The target is an RxLR effector protein from Phytophthora parasitica.

Target sequence: MVKKGKATVSTKVRDMVLWKEYQKTIGKKFTDLQITEAWLRDGRTLDDVFDRWIRLDKSPKQAAKNLVAYGTTPGQLYNVLRNRNMNLREMRPIWQSVGMSDSQLRTIRLKLQG

Starting antibody Fv, with VH and VL each numbered sequentially: VH: EVQLQESGPGLVQPSQSLSITCTVSGFSLTKAFMHWVRQSPGKGLEWLGVIGALGLESYNAAFISRLSISKDNSKSQVFFKMNSLQTNDTAIYFCVREQILGSYHYYWGQGTLVTVSA VL: DVLMTQTPLSLPVSLGDQASISCRSSQTLSSSNRVSNLEWYLQKPGQSPKLLIYKVSNRFSGVPDRFSGSGSGTDFTLKISRVEAADLGVYYCFQFLGLRGTFGGGTKLEIK

Modelled complex:
């Protein structure tokens, strides 16, 4: 019951409840981008914020879009995706979805791996 | 040049509302967190709330029921409104710019004194 | 909200002394997935507060290296290795966990 699947579901519900309660308190709804900004300003790492969006059932493309919209650089995004053990085939669709080029990806990969 | 100027009423009667406008120049409100802080002899510095670059608001729990912060990016203005003032709300009120992307840059306004007196 | 307990409230010194100011939070401000947003400010009489240290230990631009910040978890310290007259005033710690800030109560650094 307290296994990985239960902890993941419990964490997801907790994150949703906290934001729903806060939105009720101030009488406003917040966008994904506003929530992303809040987590990053709270000092959360890009990796943590990416994973939080995944736990909330956003696709990797949507999670990446949320990070880039707040100013995540191509090098930073590469590191987030690499830290999740994505190969180039997995990275490319995500990379392209945020408006970054294949030549940028190749250049950054060579520079950071070298 | 970064400038922040608070404009408030100076004197407010008990139970009335306080409105302060922070007018900024030299940066875009879409790239800054704008904080409100007050200072009084009895309580020192108190953080009141913030409005983020994308407009997300966060408030000190003691003030959330009577404080609202908003902004108009095109006018470079941040608005502070607090209801139901009492004499212990007498303080100097500051707006504070924070930039968290790139180099750190913190800039405090000069502050505006608000006196709550019958 | 996170409570910040700052000690001492008053710190009398002689010029040239080392000074140490403590700030304790009611909750941990750091973890493996979160950078601590702990800052130190100096306010001189008649002036707005000025940032000295951000993220626990980073000196703000133009702040002399005799100022140093340290700490983790719930316990944080500002040290001044050799107090000068320009350092006198009121020091505040500030935390910003969960986008809700709290100042410490202040420490007045003053001449004995």
């Amino acid at each position: 019951m307290v296994k990985k699947g239960k902890a993941t579901v419990s964490t997801k519900v907790r994150d949703m409840v906290l934001w729903k309660e806060y939105q009720k308190t101030i009488g406003k709804k917040f966008t994904d981008l506003q929530i992303t900004e809040a987590w990053l300003r709270d000092g959360r790492t890009l990796d943590d914020v990416f994973d939080r969006w995944i736990r909330l059932d956003k696709s990797p493309k949507q999670a990446a879009k949320n990070l880039v919209a707040y100013g995540t650089t191509p090098g930073q995004l590469y590191n987030v995706l690499r830290n999740r053990n994505m190969n180039l085939r997995e990275m490319r669709p995500i990379w392209q979805s945020v408006g970054m080029s294949d030549s940028q990806l190749r250049t950054i990969r060579l520079k950071l791996q070298g | 040049e970064v400038q922040l100027q608070e404009s408030g009423p100076g004197l407010v009667q008990p139970s009335q509302s306080l409105s302060i406008t922070c007018t900024v120049s030299g940066f875009s409100l879409t790239k800054a967190f704008m904080h409100w802080v007050r200072q009084s002899p009895g309580k020192g510095l108190e953080w009141l709330g913030v409005i983020g670059a994308l407009g997300l608001e966060s408030y000190n729990a003691a003030f959330i029921s009577r404080l609202s912060i908003s902004k108009d990016n095109s006018k470079s203005q941040v608005f502070f409104k607090m209801n139901s003032l009492q004499t212990n709300d007498t303080a100097i009120y500051f707006c504070v710019r924070e930039q968290i992307l790139g180099s750190y840059h913190y800039y405090w306004g000069q502050g505006t004194l608000v006196t709550v007196s019958a | 909200d996170v409570l910040m307990t700052q000690t001492p409230l008053s710190l009398p010194v002689s010029l040239g002394d080392q000074a140490s100011i403590s700030c304790r939070s009611s909750q941990t401000l750091s973890s493996s997935n979160r950078v601590s947003n702990l800052e130190w400010y100096l306010q001189k009489p008649g002036q707005s507060p000025k940032l000295l240290i951000y993220k626990v230990s980073n000196r703000f631009s133009g702040v002399p290296d005799r100022f140093s910040g340290s700490g983790s978890g719930t316990d944080f310290t500002l040290k001044i290795s050799r107090v000068e007259a320009a350092d006198l005033g009121v020091y505040y710690c500030f935390q910003f966990l969960g986008l809700r800030g709290t100042f410490g109560g202040g420490t007045k650094l003053e001449i004995k």

All structures and binding effects described here come from computation, not from measurement.

Carrying VL N33D/R34H, the binder is predicted to be impaired in binding relative to the starting design, which remains the parent. In CDR-L1 of the parent, N33 rests against target D48, while R34 forms a salt bridge with target D42 despite lying near the positive R44. The variant has no reliable modelled pose, but placing one acid beside another while removing the partner of D42 is a plausible cause.

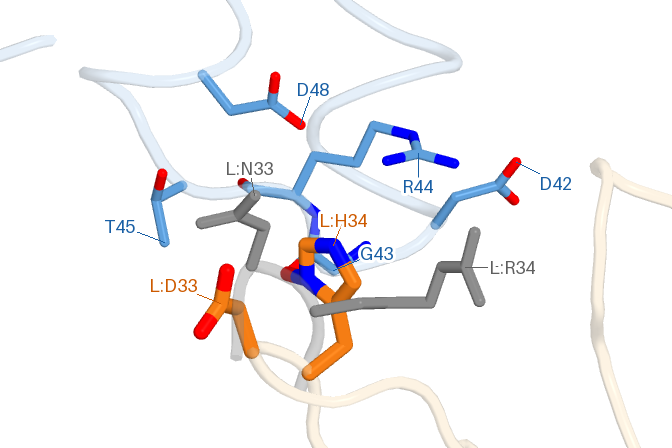
VL N33D/R34H near target D42, R44 and D48, with old side chains in gray, new ones in orange and target residues in blue. Only one of the repeated predictions is pictured each time, with dashes for its possible hydrogen bonds; the discussion ignores those that don't recur across predictions.

Judged against the parent, VH G55F/E57L confers greatly diminished predicted binding and is discarded. Both positions are in CDR-H2, where G55 grazes target Q34 and E57 makes a salt bridge to target K28 and a backbone hydrogen bond to Y22. The variant cannot be placed with confidence. Leucine cannot pair with a lysine's charge, and phenylalanine may not fit where the loop has a glycine.

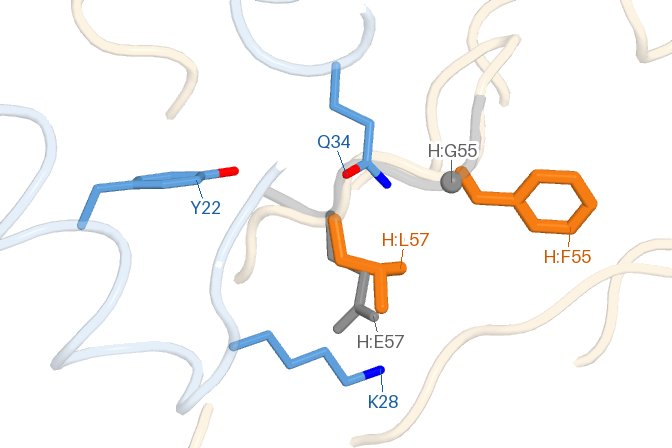
VH G55F/E57L with target Y22, K28 and Q34.

If VH K31R/L54F/L56F is introduced, the predicted verdict for binding is a large improvement, and this variant becomes the parent. In CDR-H2, VH F54 keeps the leucine's backbone hydrogen bonds to target Q34 and E37 and its packing on L33 and E37, while trading packing on Q34 for Y70. VH F56 retains target W19, F30, Q34 and A38 and adds Y22 and E37. The backbones of VH G55 and F56 now also hydrogen-bond to E37.

The larger rings probably fill this aromatic-rich surface better than leucines do. Position 31 in CDR-H1 makes no lasting contact before or after, though the step does not separate the three mutations.

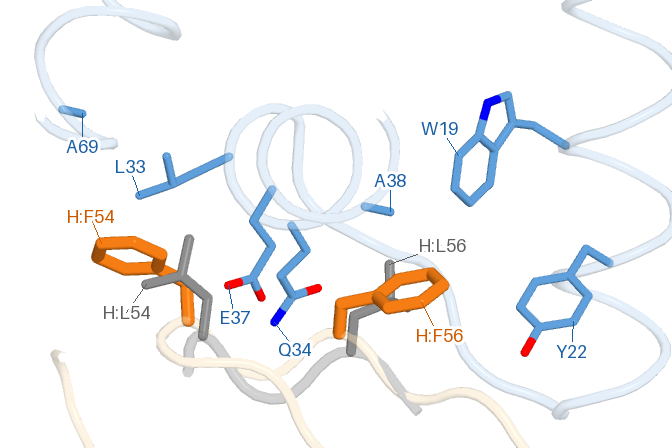
VH L54F/L56F among target W19, Y22, L33, Q34, E37 and A38.

Once VH F33K/E57L/Y59E/E98R is introduced, the predicted interaction weakens sharply, so the parent stays. In the parent, VH F33 of CDR-H1 lies against target E37 and R41, and VH E98 of CDR-H3 forms a salt bridge with R41. VH E57 pairs with target K28, and VH Y59 covers target I26. No trustworthy pose emerges, but the mutations remove the acidic partners of both basic residues and could surround R41 with repelling positive charges.

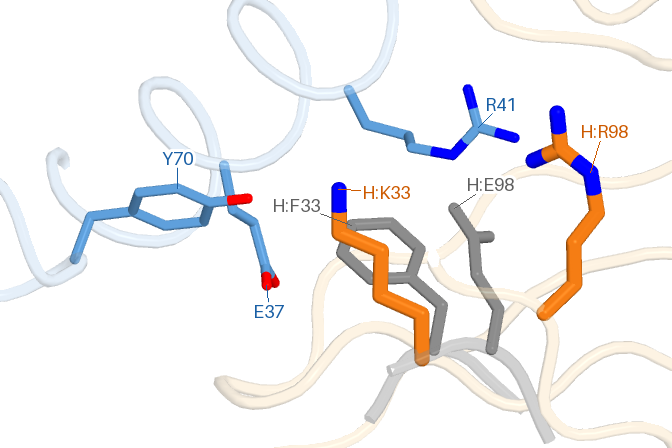
VH F33K/E98R, overlaid on the parent's pose, near target E37, R41 and Y70.

The interaction made by the VH F33Q/I100W variant is predicted to lose strength against the parent, and the step is not kept. VH Q33 hydrogen-bonds to target E37 and R41 but gives up the ring's packing on E37. In CDR-H3, W100 touches target Y70, as isoleucine did, and also reaches E37. Meanwhile VH F56 slips off target W19 and Y22, and VH G55 loses its bond to E37. The new contacts may not repay this disturbance of CDR-H2.

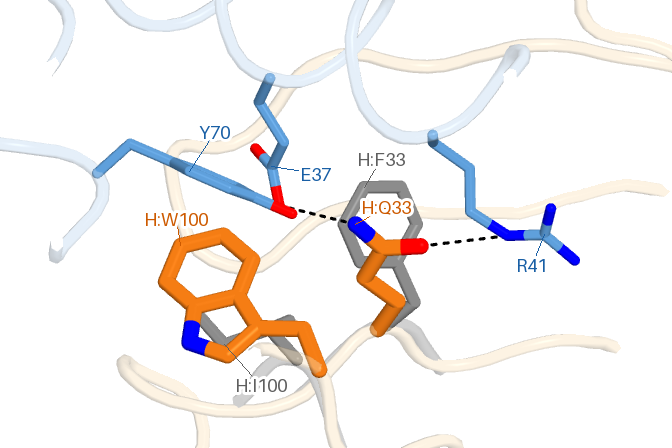
VH F33Q/I100W with target E37, R41 and Y70.

With VH F56V/E57M and VL F96W/L99E, the binder is expected to be severely impaired relative to the parent, which is retained. No dependable structure shows the new contacts. Valine is probably too small for the surface that VH F56 covers, and methionine cannot make the salt bridge to target K28. In CDR-L3, VL F96 lies on target R41 and VL L99 on A38, R41 and D42, so a glutamate at 99 could face another acid.

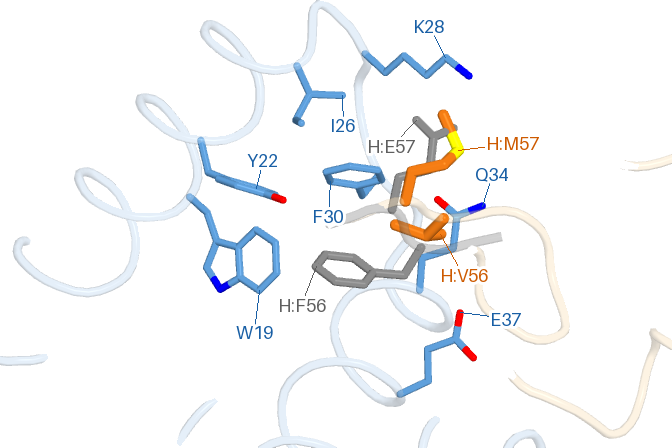
VH F56V/E57M, superimposed on the parent's pose, near target W19, Y22, K28 and F30.

Compared with the parent, VH G52K/G55V/E98S confers much poorer predicted binding and is dropped. VH G52 only brushes target E37, and VH G55 bonds to it through the backbone. The variant's placement is uncertain, but adding side chains to these glycines could crowd or reshape CDR-H2. Serine at VH 98 also forfeits the salt bridge to target R41.

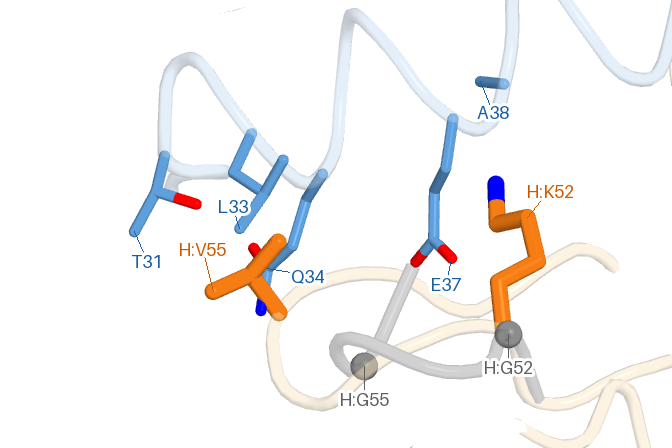
VH G52K/G55V, laid onto the parent's pose, near target L33, Q34, E37 and A38.

If VH F56Y/S58F/E98F is introduced, the computed verdict is a large impairment, and the parent stands. The variant again lacks a credible pose. Tyrosine would bring a hydroxyl into the largely nonpolar surroundings of VH F56. The new phenylalanines can supply neither the hydrogen bond from VH S58 to target Y22 nor the salt bridge from VH E98 to target R41. Any of these could contribute.

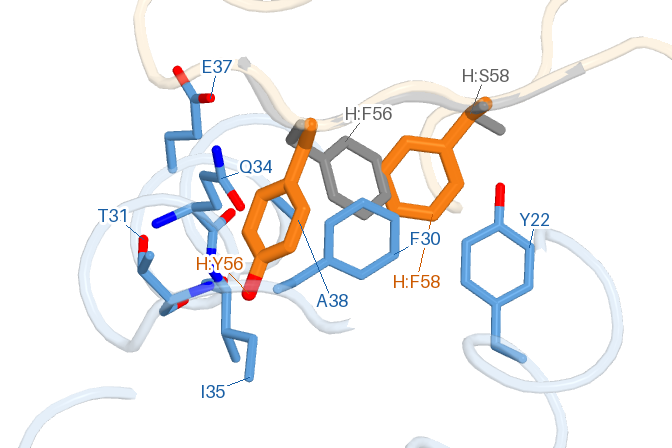
VH F56Y/S58F, overlaid on the parent's pose, near target Y22, F30, Q34 and E37.

Once VH G52S and VL R34N/F96L are introduced, the modelled interaction weakens, and the mutations are set aside. VH S52 gains a hydrogen bond to target E37, but VH G55 and F56 lose their backbone bonds to that residue. VL N34 makes no lasting contact where arginine paired with target D42, and VL L96 only skims R41, on which phenylalanine rested. The serine's bond seems a poor exchange for these losses.

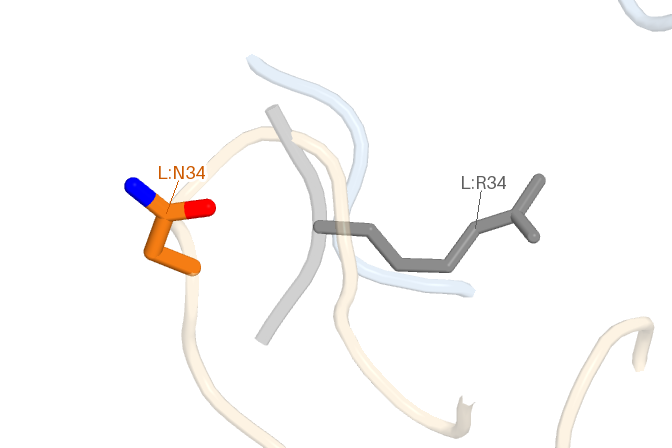
VL R34N, with the parent laid onto the new pose and no target residue near enough to draw.

The interaction made by the variant with VH A53L/I100V and VL N33T/L99R is predicted to lose much of the parent's strength, so it goes no further. In the parent, VH A53 bonds to target E37 through its backbone, VH I100 touches target Y70, and VL N33 makes only glancing contact. Arginine at VL 99 might pair with target D42, but it might equally be repelled by R41. Without a reliable pose, the cause stays open.

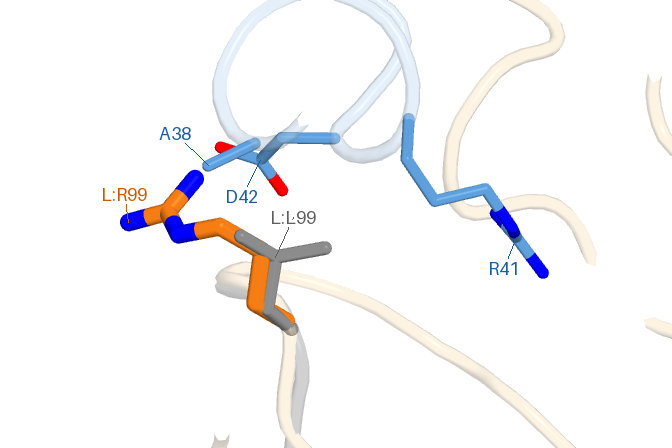
VL L99R, superimposed on the parent's pose, beside target A38, R41 and D42.

Carrying VH F33Y/A53R/I100L and VL R100K, the binder is predicted to bind less well than the parent, which is kept. VH Y33 preserves the ring's packing and adds a hydrogen bond to target E37. VH R53 keeps alanine's backbone bond to E37 without forming a salt bridge, and VL 100 stays marginal to target Y22. VH L100, however, loses target Y70. Hydrogen bonds from VH G55 to E37 and from VH Y106 to target R41 also vanish, and these losses may outweigh the gain.

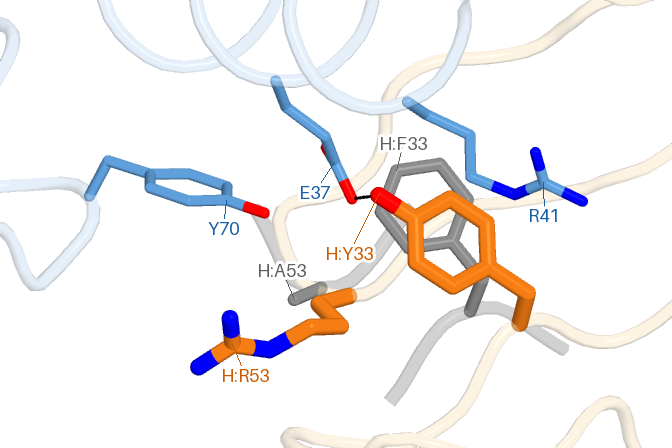
VH F33Y/A53R with target E37, R41 and Y70.

Judged against the parent, VH F56L with VL N33D confers diminished predicted binding and is not adopted. VH L56 keeps most of the ring's contacts but no longer reaches target Y22, and the bond from VH G55 to target E37 disappears. VL D33 gains a salt bridge to target R44 but sits near the like-charged D48. Either the smaller side chain or this repulsion could be responsible, despite new contacts from VH to target A69 and Y70.

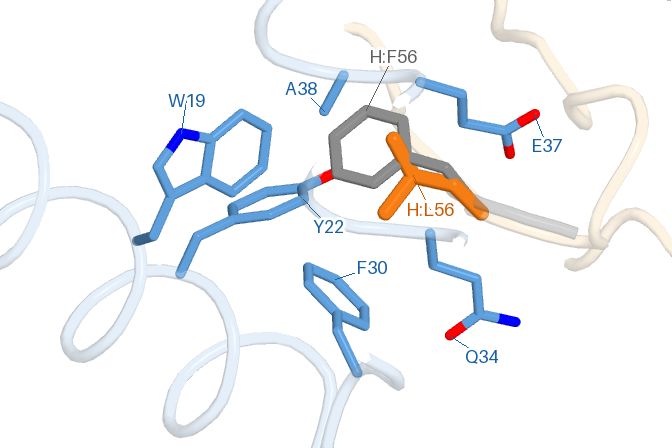
VH F56L among target W19, Y22, F30, Q34, E37 and A38.

If VL F96V/L99T is introduced, the predicted verdict is a large impairment, leaving the parent in place. VL V96 still touches target R41, but VL T99 holds only A38, whereas leucine also covered R41 and D42. VH Y106 loses its hydrogen bond to R41 as well. These short, branched side chains probably leave the space between CDR-L3 and the target helix underfilled.

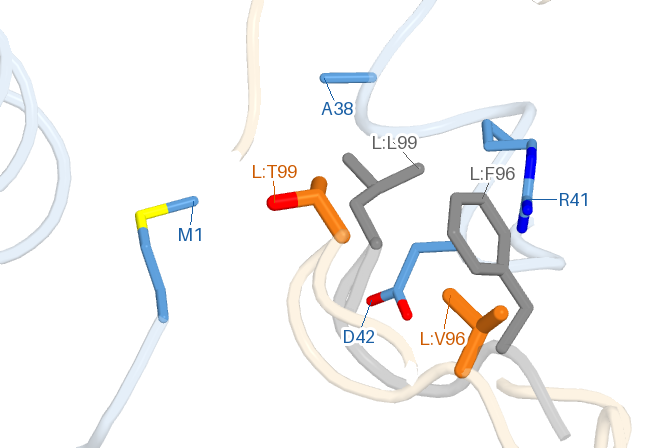
VL F96V/L99T with target A38, R41 and D42.

Once VL F96Y/L99H is introduced, the predicted interaction strengthens, and this variant becomes the parent. VL Y96 keeps a ring on target R41 and extends to D42. VL H99 gives up packing on R41, retains A38 and D42, reaches target W19 and adds a backbone hydrogen bond to D42. Rings with polar groups appear to suit this border between aromatic and charged residues, although the share of each mutation is unknown.

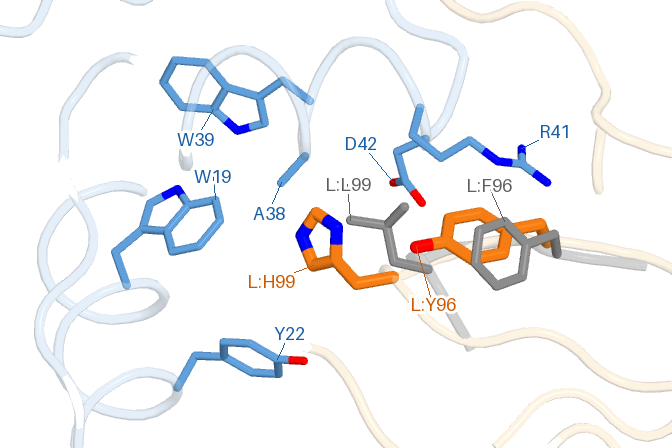
VL F96Y/L99H among target W19, A38, R41 and D42.

The interaction made by the variant with VH A32P/A53F/Y106R and VL G98N is predicted to gain strength over the parent, and all four mutations are carried forward. Their own contacts do not explain this. VH 32 stays off the target, while VH F53 and VL N98 simply keep the existing backbone bonds to target E37 and D42, respectively. VH R106 even brings positive charge near target R41.

The visible gain is at VH R31, which now hydrogen-bonds with target A69 and Y70. The neighbouring proline may hold CDR-H1 in a shape that allows this, but its effect is not isolated.

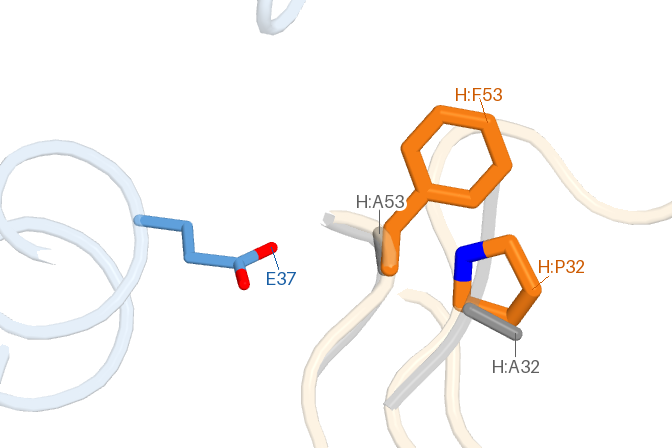
VH A32P/A53F with target E37.

With VH S58Q and VL N33Y/N37D, the binder is expected to be strongly impaired relative to the new parent, and the step is rejected. VH Q58 keeps the hydrogen bond to target Y22. VL Y33 turns to target R44, abandoning the asparagine's bonds to D48 and the T45 backbone. VL D37 gains a salt bridge to target R41 but loses bonds to the backbones of R41 and D42. Contacts from VH R31 and F33 to target Y70 also recede. The asparagines may anchor CDR-L1 better than the new side-chain pairings do.

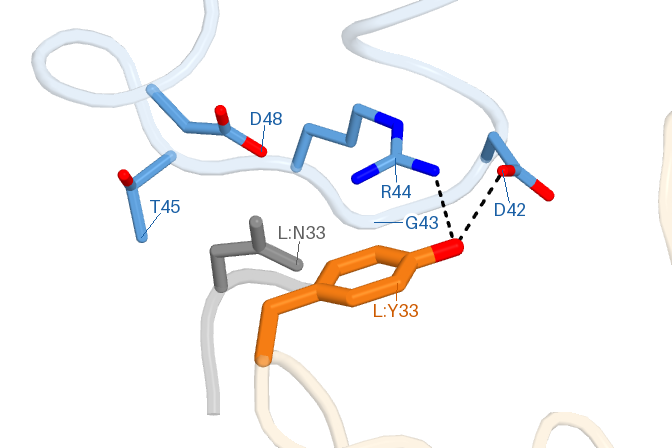
VL N33Y near target D42, G43, R44, T45 and D48.

Set against the parent, VH F56L with VL Y96F/H99L confers greatly diminished predicted binding and is discarded. These mutations restore the starting residues. VH L56 loses target W19, Y22 and E37, VL F96 loses target D42, and VL L99 retains only target A38. The bond from VH G55 to E37 goes too. This supports the combined value of the three rings, without ranking them.

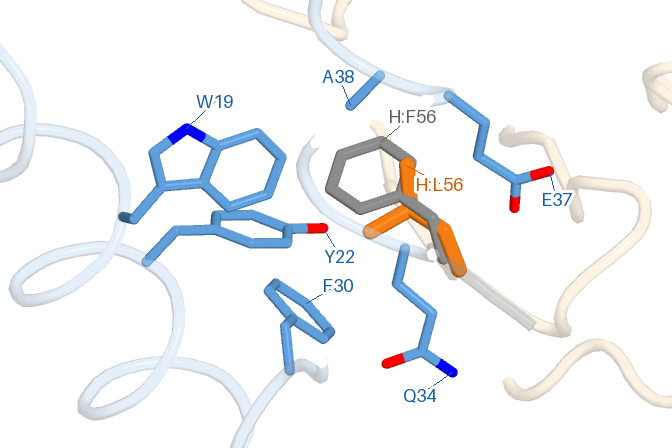
VH F56L beside target W19, Y22, F30, Q34, E37 and A38.

The best design overall carries VH K31R/A32P/A53F/L54F/L56F/Y106R and VL F96Y/G98N/L99H. It has a confidently modelled interface and is predicted to bind far better than the starting design.

Its sequence is: VH: EVQLQESGPGLVQPSQSLSITCTVSGFSLTRPFMHWVRQSPGKGLEWLGVIGFFGFESYNAAFISRLSISKDNSKSQVFFKMNSLQTNDTAIYFCVREQILGSYHRYWGQGTLVTVSA VL: DVLMTQTPLSLPVSLGDQASISCRSSQTLSSSNRVSNLEWYLQKPGQSPKLLIYKVSNRFSGVPDRFSGSGSGTDFTLKISRVEAADLGVYYCFQYLNHRGTFGGGTKLEIK

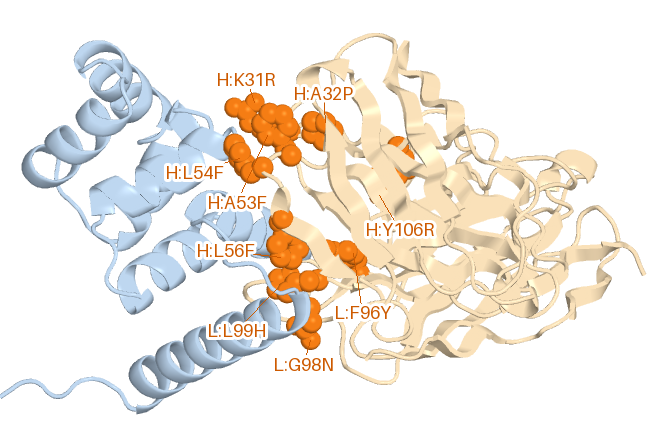
The whole final complex, with the target in pale blue, the binder in pale orange and side chains that differ from the start as orange spheres.

Every step changes several residues, so preferences at single positions are inferences. The predictions favor a binder that grips the target helix containing L33 to D42 with aromatic rings and backbone hydrogen bonds. Phenylalanine suits VH 54, against target L33 and Y70, and VH 56, among target W19, Y22, F30 and A38. Glycines at VH 52 and 55 seem to let the CDR-H2 backbone reach target E37. VH R31 extends the interface to target A69 and Y70.

Around target R41 and D42, the predictions favor rings at VH 33, VL 96 and VL 99, with tyrosine and histidine the best VL pair tried. They also favor keeping VH E98 opposite target R41, VH E57 opposite target K28, and VL R34 beside target D42. Asparagines at VL 33 and 37 supply hydrogen bonds to the target backbone.

The changes to avoid, on these predictions, are smaller side chains at VH 56, VL 96 or VL 99, bulk at the CDR-H2 glycines, and removal of the two VH glutamates. A new hydrogen bond or salt bridge is a poor guide by itself, since several variants gain one, lose existing backbone bonds and are predicted to bind less well.